# A minibinder on the surface of Mycoplasmopsis pulmonis thioredoxin

The starting design is an 88-residue minibinder that rests its second and third helices, and the loop between them, against thioredoxin from Mycoplasmopsis pulmonis. All structures and binding effects here are computed predictions, so experiments might show something different.

Target sequence: METLLWKDAREKIKKGVNFVEFAAPWCPDCVMMKPVIEQVEQEIKNLNLPVNFYHVNADESGMFRKADAEVAVLRIPTHYIVKDGKQVFIGYEYFPKHILVEKIKELFK

Starting binder sequence: NPVTLEELKRRARRAARLVEDGGADEREVRRQILRFSKEFMEYLARTDDESDEVAALFQILLFYRKYEKGEATEEERRRFREYIRFIQ

A model of the two together, with the target as the first chain:
Amino acid sequence: METLLWKDAREKIKKGVNFVEFAAPWCPDCVMMKPVIEQVEQEIKNLNLPVNFYHVNADESGMFRKADAEVAVLRIPTHYIVKDGKQVFIGYEYFPKHILVEKIKELFK
Amino acid sequence: NPVTLEELKRRARRAARLVEDGGADEREVRRQILRFSKEFMEYLARTDDESDEVAALFQILLFYRKYEKGEATEEERRRFREYIRFIQ
């Protein structure tokens, strides 16, 4: 999973299907969700689905807890799925792997 | 060696006994909650287990998050006890 500044990620997600994880190293929930997110990426790659996976530091994004932000990064980790620049899913904190995988797979049916 | 579902249930119950004990050392309570939470998230990462037991463990995890934040309500605690009984 490639780490990007938000300014770079926002340009890359304008095309294709993208999974963006907003997190921070000080966040215990982010640390605990990390193995789940790693397996989501691995499963999607094993399915040969053309999905880009990006990590963005929530503090550096300038969007964490900001009411007028482009992306609602209200709690972390934030699991943000976007297709051709349009938000198709946003979720917070804890999710089972299979739910996140299903959200992605739906975009290719 | 990867944690099993039965070990996770024991971990959840061990943390629950401390949460329900009014005299438990809060540092030990936090350690046991963290141990369960980390092991359970690792289990969820490596399996596709969708059993009712895993669903109950996930609800127990969510309760432990609220408990550590001081945000758990009495109704949430009652439901937590029901999930603990379910996984026995």

On binder helix 2, Leu34 and Ser37 lie against target Met32, Met41 reaches target Met32, Met33 and Tyr94, and Ala45 sits against target Pro35 and Val36. Target Lys97 forms backbone hydrogen bonds with binder Ala45 and Thr47, and a salt bridge with binder Asp48, which also lies near the like-charged target Glu43. Glu50, in the binder loop, touches target His98.

On binder helix 3, Phe58 covers the target loop at Tyr94, Phe95 and Pro96. Binder Leu61 and Arg65 also meet target Tyr94, and binder Lys69 pairs with target Glu93.

Each variant is built from the best design so far, called the reference, and compared with it.

## Helix 2 and the target's methionines

Problem: Would the binder replacement M41F be worth keeping for binding purposes?

Solution: No, predicted binding declines. Binder Met41 fits among target Met32, Met33 and Tyr94, whereas the phenylalanine variant has no reliable placement on the target. A rigid ring may be unable to follow a surface that a flexible methionine can.

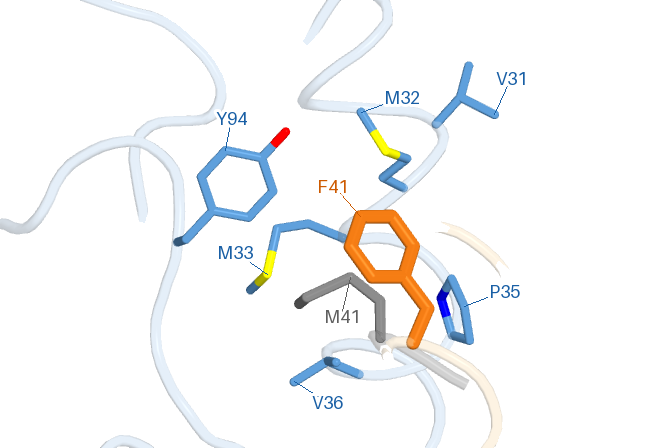
M41F is laid onto the reference pose near target Met32, Met33, Val36 and Tyr94, with the old side chain gray, the new one orange and target residues blue. Here and below, any dashes link polar atoms that lie close in one sampled model; the discussion ignores those that don't recur across predictions.

Problem: Does the M41V variant gain or lose affinity compared with the reference?

Solution: It loses predicted affinity, and its bound position is uncertain. Valine is nonpolar too, but it is short and branched, and probably cannot span from the target methionines to target Tyr94. Nonpolar character alone seems insufficient here.

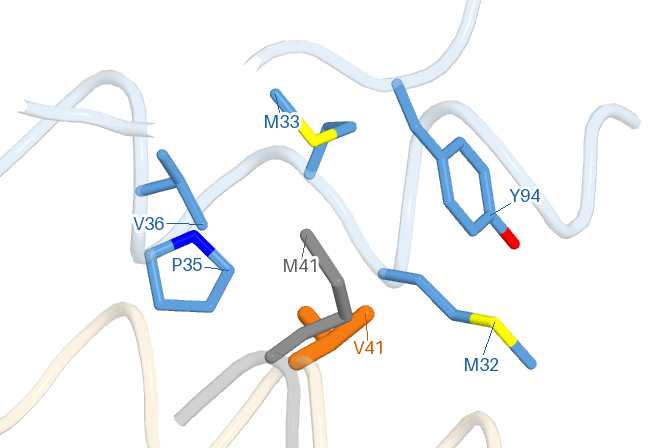
M41V is shown with target Met32, Met33, Pro35, Val36 and Tyr94.

Problem: Would Q32R, in binder helix 2, be a gain or a loss for binding?

Solution: A predicted gain, and this variant becomes the reference. Neither the glutamine nor the positively charged arginine keeps steady contact with the target, so the contacts do not explain the result.

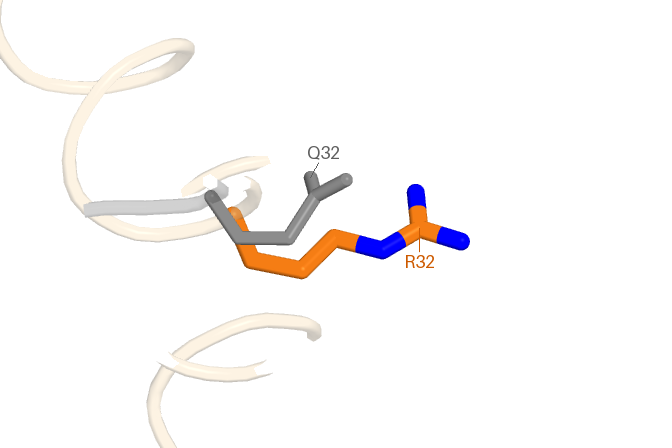
Q32R is shown with no target residue near enough to be drawn.

Problem: Is the joint effect of M41L and A45W on affinity enhancing, neutral or detrimental?

Solution: Strongly detrimental, by prediction. In the reference, binder Met41 meets target Met32, Met33 and Tyr94, and binder Ala45 meets target Pro35 and Val36, but the variant cannot be placed with confidence. Tryptophan may crowd the space that alanine occupies, and leucine may lack methionine's reach. Their effects cannot be separated.

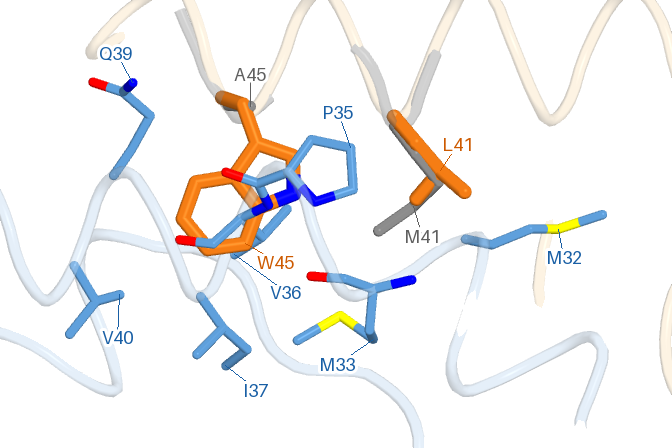
M41L and A45W are laid onto the reference pose near target Met32, Met33, Pro35, Val36 and Gln39.

Problem: Does combining M41S with A45L do anything to binding at all?

Solution: Yes, it greatly weakens modelled binding, leaving no dependable bound arrangement. Small, polar serine removes most of the side chain that meets the target methionines, while leucine adds bulk beside target Pro35 and Val36. Either replacement, or both, could be responsible.

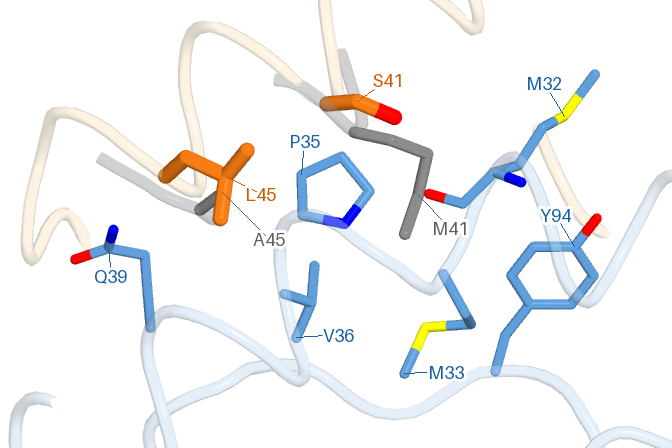
M41S and A45L are laid onto the reference pose beside target Met32, Met33, Pro35, Val36 and Tyr94.

## The nonpolar face of helices 2 and 3

Problem: If F58R were adopted, would it be worth keeping?

Solution: No, predicted binding falls sharply. Binder Phe58 lies across target Tyr94, Phe95 and Pro96, and with arginine the complex has no trustworthy pose. This patch of rings probably suits an aromatic partner far better than a charged group that prefers water.

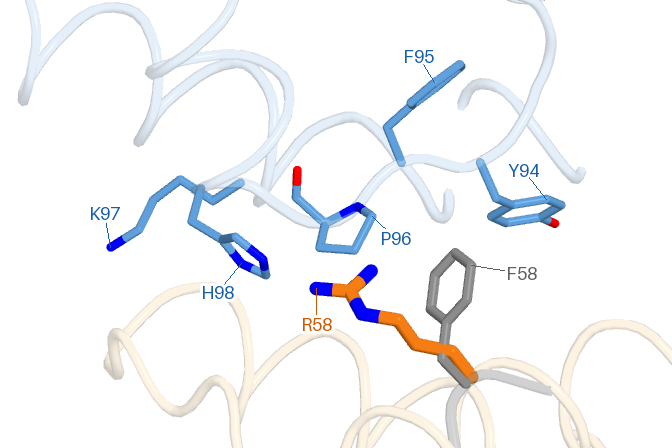
F58R is laid onto the reference pose next to target Tyr94, Phe95, Pro96, Lys97 and His98.

Problem: Does a variant carrying M41F and L62V gain or lose affinity?

Solution: It loses a great deal of computed affinity, and its placement is unresolved. Binder Leu62, on helix 3, only grazes target Tyr94 in the reference, whereas binder Met41 is well embedded in the interface. M41F is already unfavorable alone, and shortening Leu62 may add to the cost.

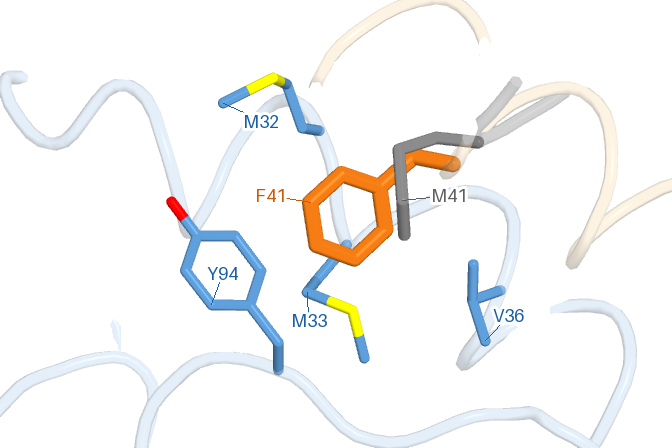
M41F is shown among target Met32, Met33, Val36 and Tyr94.

Problem: Would L44M, late in binder helix 2, be a gain or a loss?

Solution: A gain in predicted binding, and it is carried forward. Leucine only brushes target Val36 and Lys97, while methionine settles against target Pro96. The longer, unbranched chain plausibly reaches a ring surface that leucine misses.

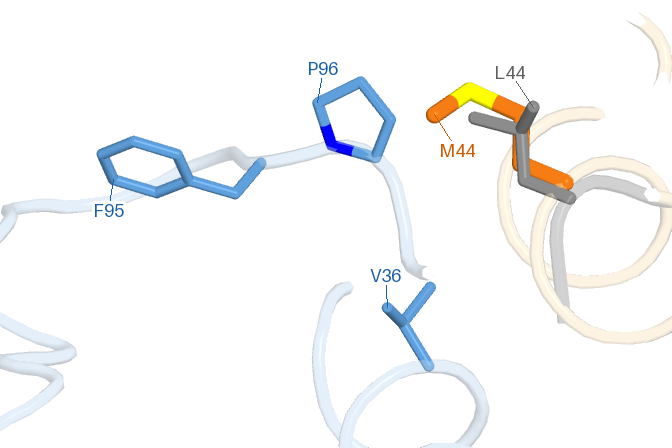
L44M is shown with target Val36, Phe95 and Pro96.

Problem: How should the effect of L34M be classified: enhancing, neutral or detrimental?

Solution: Enhancing, as modelled, so it joins Q32R and L44M in the reference. By this stage binder Leu34, on helix 2, makes only glancing contact with target Met32, and methionine packs against it more fully. Two flexible, polarizable side chains may adjust to each other more readily.

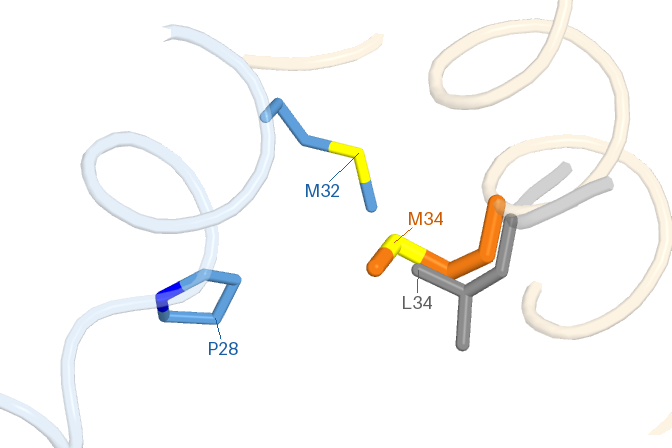
L34M is shown beside target Pro28 and Met32.

Problem: With methionines now at binder positions 34 and 44, does M41F do anything to binding?

Solution: Yes, it is predicted to weaken binding severely. Binder Met41 still contacts target Met32, Met33 and Tyr94, and the variant again lacks a convincing pose. The nearby replacements apparently do nothing to accommodate a ring here.

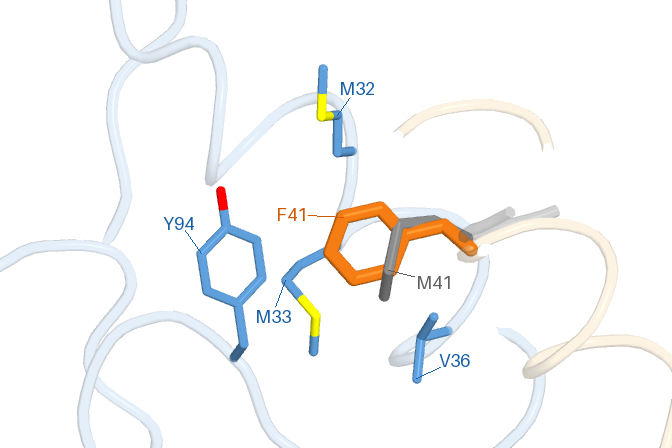
M41F is shown against target Met32, Met33, Val36 and Tyr94.

## The binder loop and its flanking helices

Problem: Would T47R, in the binder loop, be worth adopting?

Solution: No, expected binding declines. Binder Thr47 makes a backbone hydrogen bond to target Lys97, which the arginine hardly touches. The new side chain may shift the loop, or its positive charge may be unwelcome near the lysine.

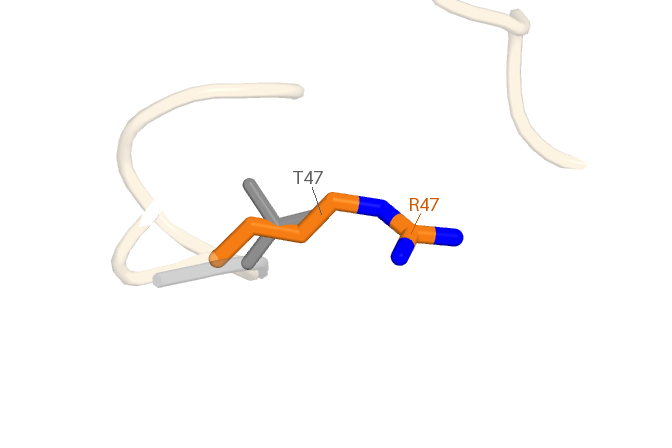
T47R is shown with no target residue close enough to appear.

Problem: Does the R65I variant gain or lose affinity for the target?

Solution: It loses predicted affinity heavily. In this reference, Arg65 of binder helix 3 lies against target Tyr94 and forms a salt bridge with target Asp29. Isoleucine has neither the charge nor the length for that double role, which may be why the variant finds no reliable pose.

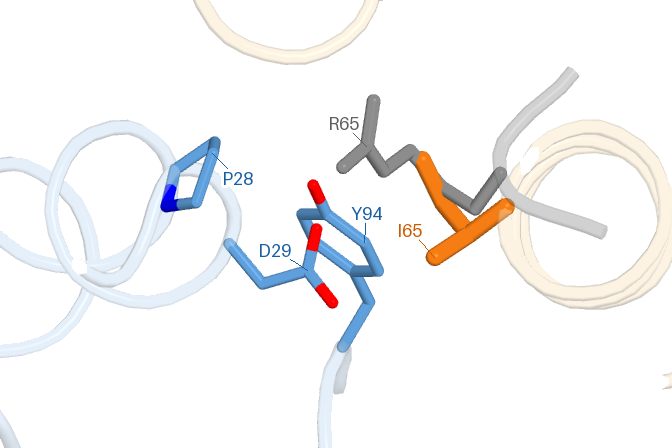
R65I is shown with target Pro28, Asp29 and Tyr94.

Problem: Would M44L, which restores the starting residue, be a gain or a loss?

Solution: A large predicted loss. The contact between binder Met44 and target Pro96 disappears, and leucine merely skims target Lys97. This reversal supports the idea that methionine's reach matters here.

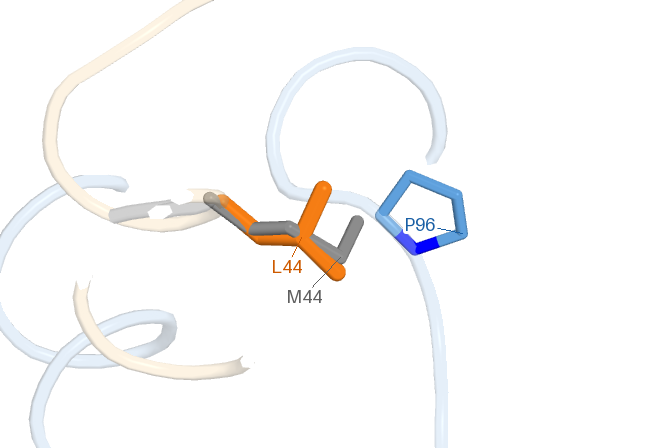
M44L is shown next to target Pro96.

Problem: Is L5I together with M44L enhancing, neutral or detrimental?

Solution: Markedly detrimental to computed affinity. Binder position 5, in helix 1, has no lasting target contact with either residue. Position 44 again gives up target Pro96, and binder Thr47 also loses its backbone hydrogen bond to target Lys97. Because M44L alone causes a large drop, L5I is not needed to explain this one.

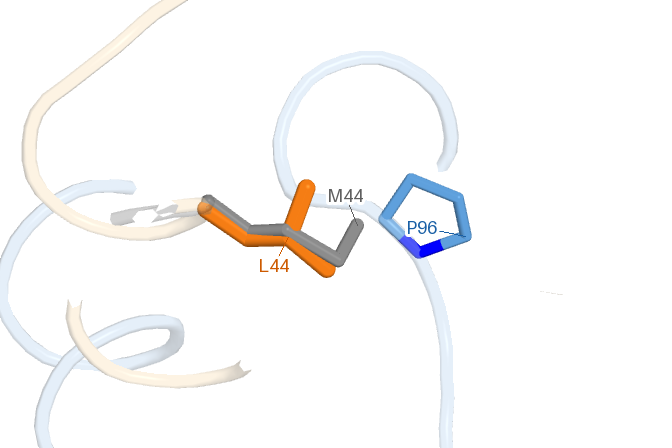
M44L is shown with target Pro96.

## Around target Tyr94, Lys97 and His98

Problem: Does pairing E26P with S37I, both in binder helix 2, do anything to binding?

Solution: Yes, it greatly strengthens predicted binding, and both replacements enter the reference. Binder Ser37 touches target Met32, while Ile37 reaches target Tyr94 as well. Binder Met41 and Met44 gain contact with target Val36, and Met44 adds a backbone hydrogen bond to target Lys97, although binder Leu62 loses its packing against target Tyr94.

Isoleucine plausibly fills a nonpolar gap. Binder position 26 has no steady target contact before or after, but proline could influence the helix, so neither replacement can take sole credit.

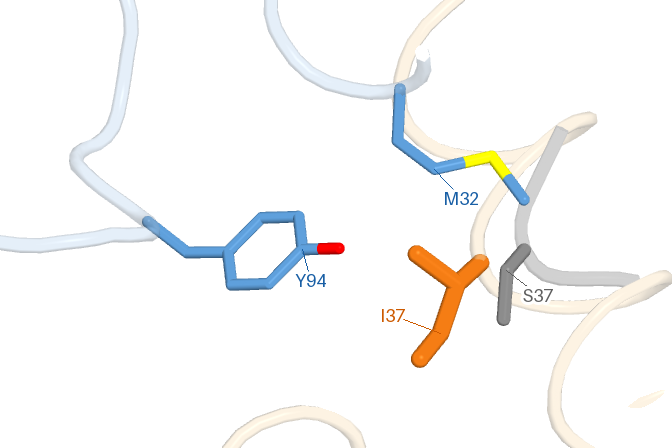
S37I is shown with target Met32 and Tyr94.

Problem: If M44F and F58R were adopted together, would they be worth keeping?

Solution: No, modelled binding drops steeply, and the bound arrangement becomes uncertain. In the reference, binder Met44 contacts target Val36, Pro96 and Lys97, and binder Phe58 covers target Tyr94, Phe95 and Pro96. F58R is very damaging alone, so this variant says little about phenylalanine at position 44.

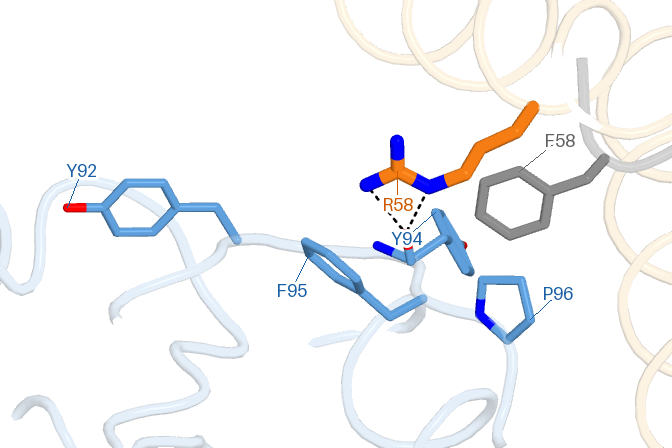
F58R is shown near target Tyr92, Tyr94, Phe95 and Pro96.

Problem: Does the binder gain or lose affinity with E50A in its loop?

Solution: It loses affinity, by prediction. Binder Glu50 rests against target His98, whereas alanine holds no steady contact. Binder Met44 also loses its packing against target Val36 and Lys97 and its backbone hydrogen bond to the latter. The longer side chain may help seat this whole region.

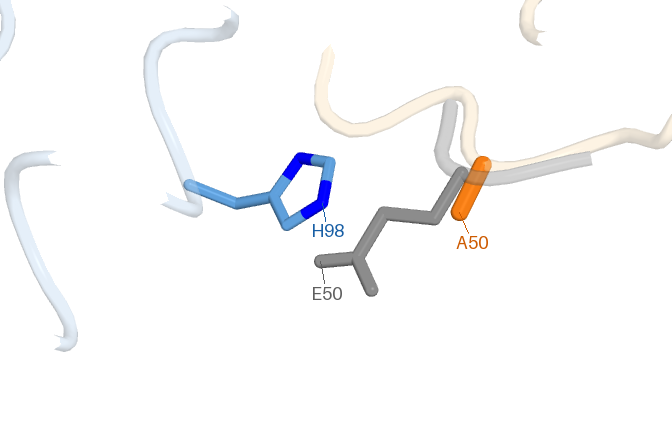
E50A is shown beside target His98.

Problem: Would A45L combined with E50T be a gain or a loss?

Solution: A large loss in predicted binding. Binder Leu45 still meets target Pro35 and Val36 and adds target Gln39, but its backbone hydrogen bond moves from target Lys97 to Gln39. Binder Thr50 keeps contact with target His98. Meanwhile, binder Met41 and Met44 lose target Val36, and Met44 loses target Pro96. Leucine's bulk may push helix 2 out of place, though a contribution from E50T cannot be excluded.

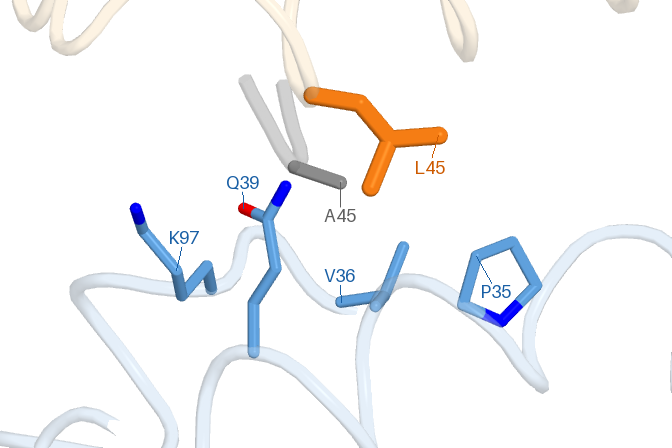
A45L is shown with target Pro35, Val36, Gln39 and Lys97.

## The interface as a whole

The best design carries E26P, Q32R, L34M, S37I and L44M. It is predicted to bind far better than the starting design, and its interface is modelled with confidence.

Final binder sequence: NPVTLEELKRRARRAARLVEDGGADPREVRRRIMRFIKEFMEYMARTDDESDEVAALFQILLFYRKYEKGEATEEERRRFREYIRFIQ

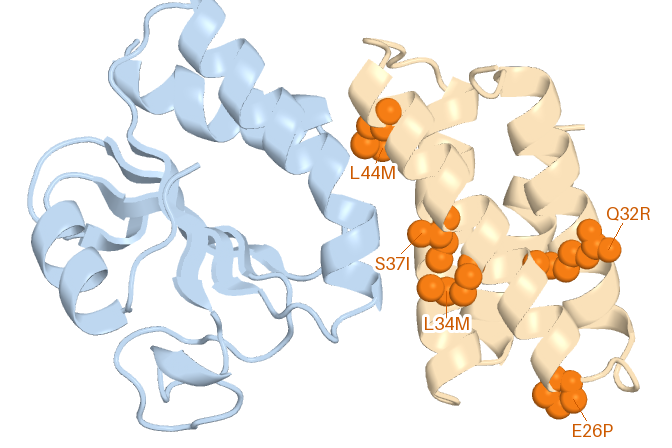
The whole final complex is shown with the target pale blue, the binder pale orange and the side chains that differ from the start as orange spheres.

The predictions favor a flexible, nonpolar face on binder helix 2: Met34 against target Met32, Met41 among target Met32, Val36 and Tyr94, and Met44 reaching target Pro96. Methionine outperforms leucine at positions 34 and 44, and both phenylalanine and valine at 41. Isoleucine at 37 and a small alanine at 45 also appear suitable, though that evidence comes only from paired replacements. Binder Arg32 and Pro26 have no steady target contact to account for any benefit.

On helix 3, the predictions favor aromatic Phe58 over the target loop and long, positive Arg65 beside target Asp29 and Tyr94. In the binder loop, they favor Thr47, with its backbone hydrogen bond to target Lys97, and Glu50 against target His98. Salt bridges from binder Asp48 to target Lys97 and from binder Lys69 to target Glu93 remain in the final design, but no variant tests them.

The binder changes to avoid, by these predictions, are a ring or a short side chain at 41, leucine at 44, arginine at 47 or 58, alanine at 50, isoleucine at 65 and, more tentatively, added bulk at 45.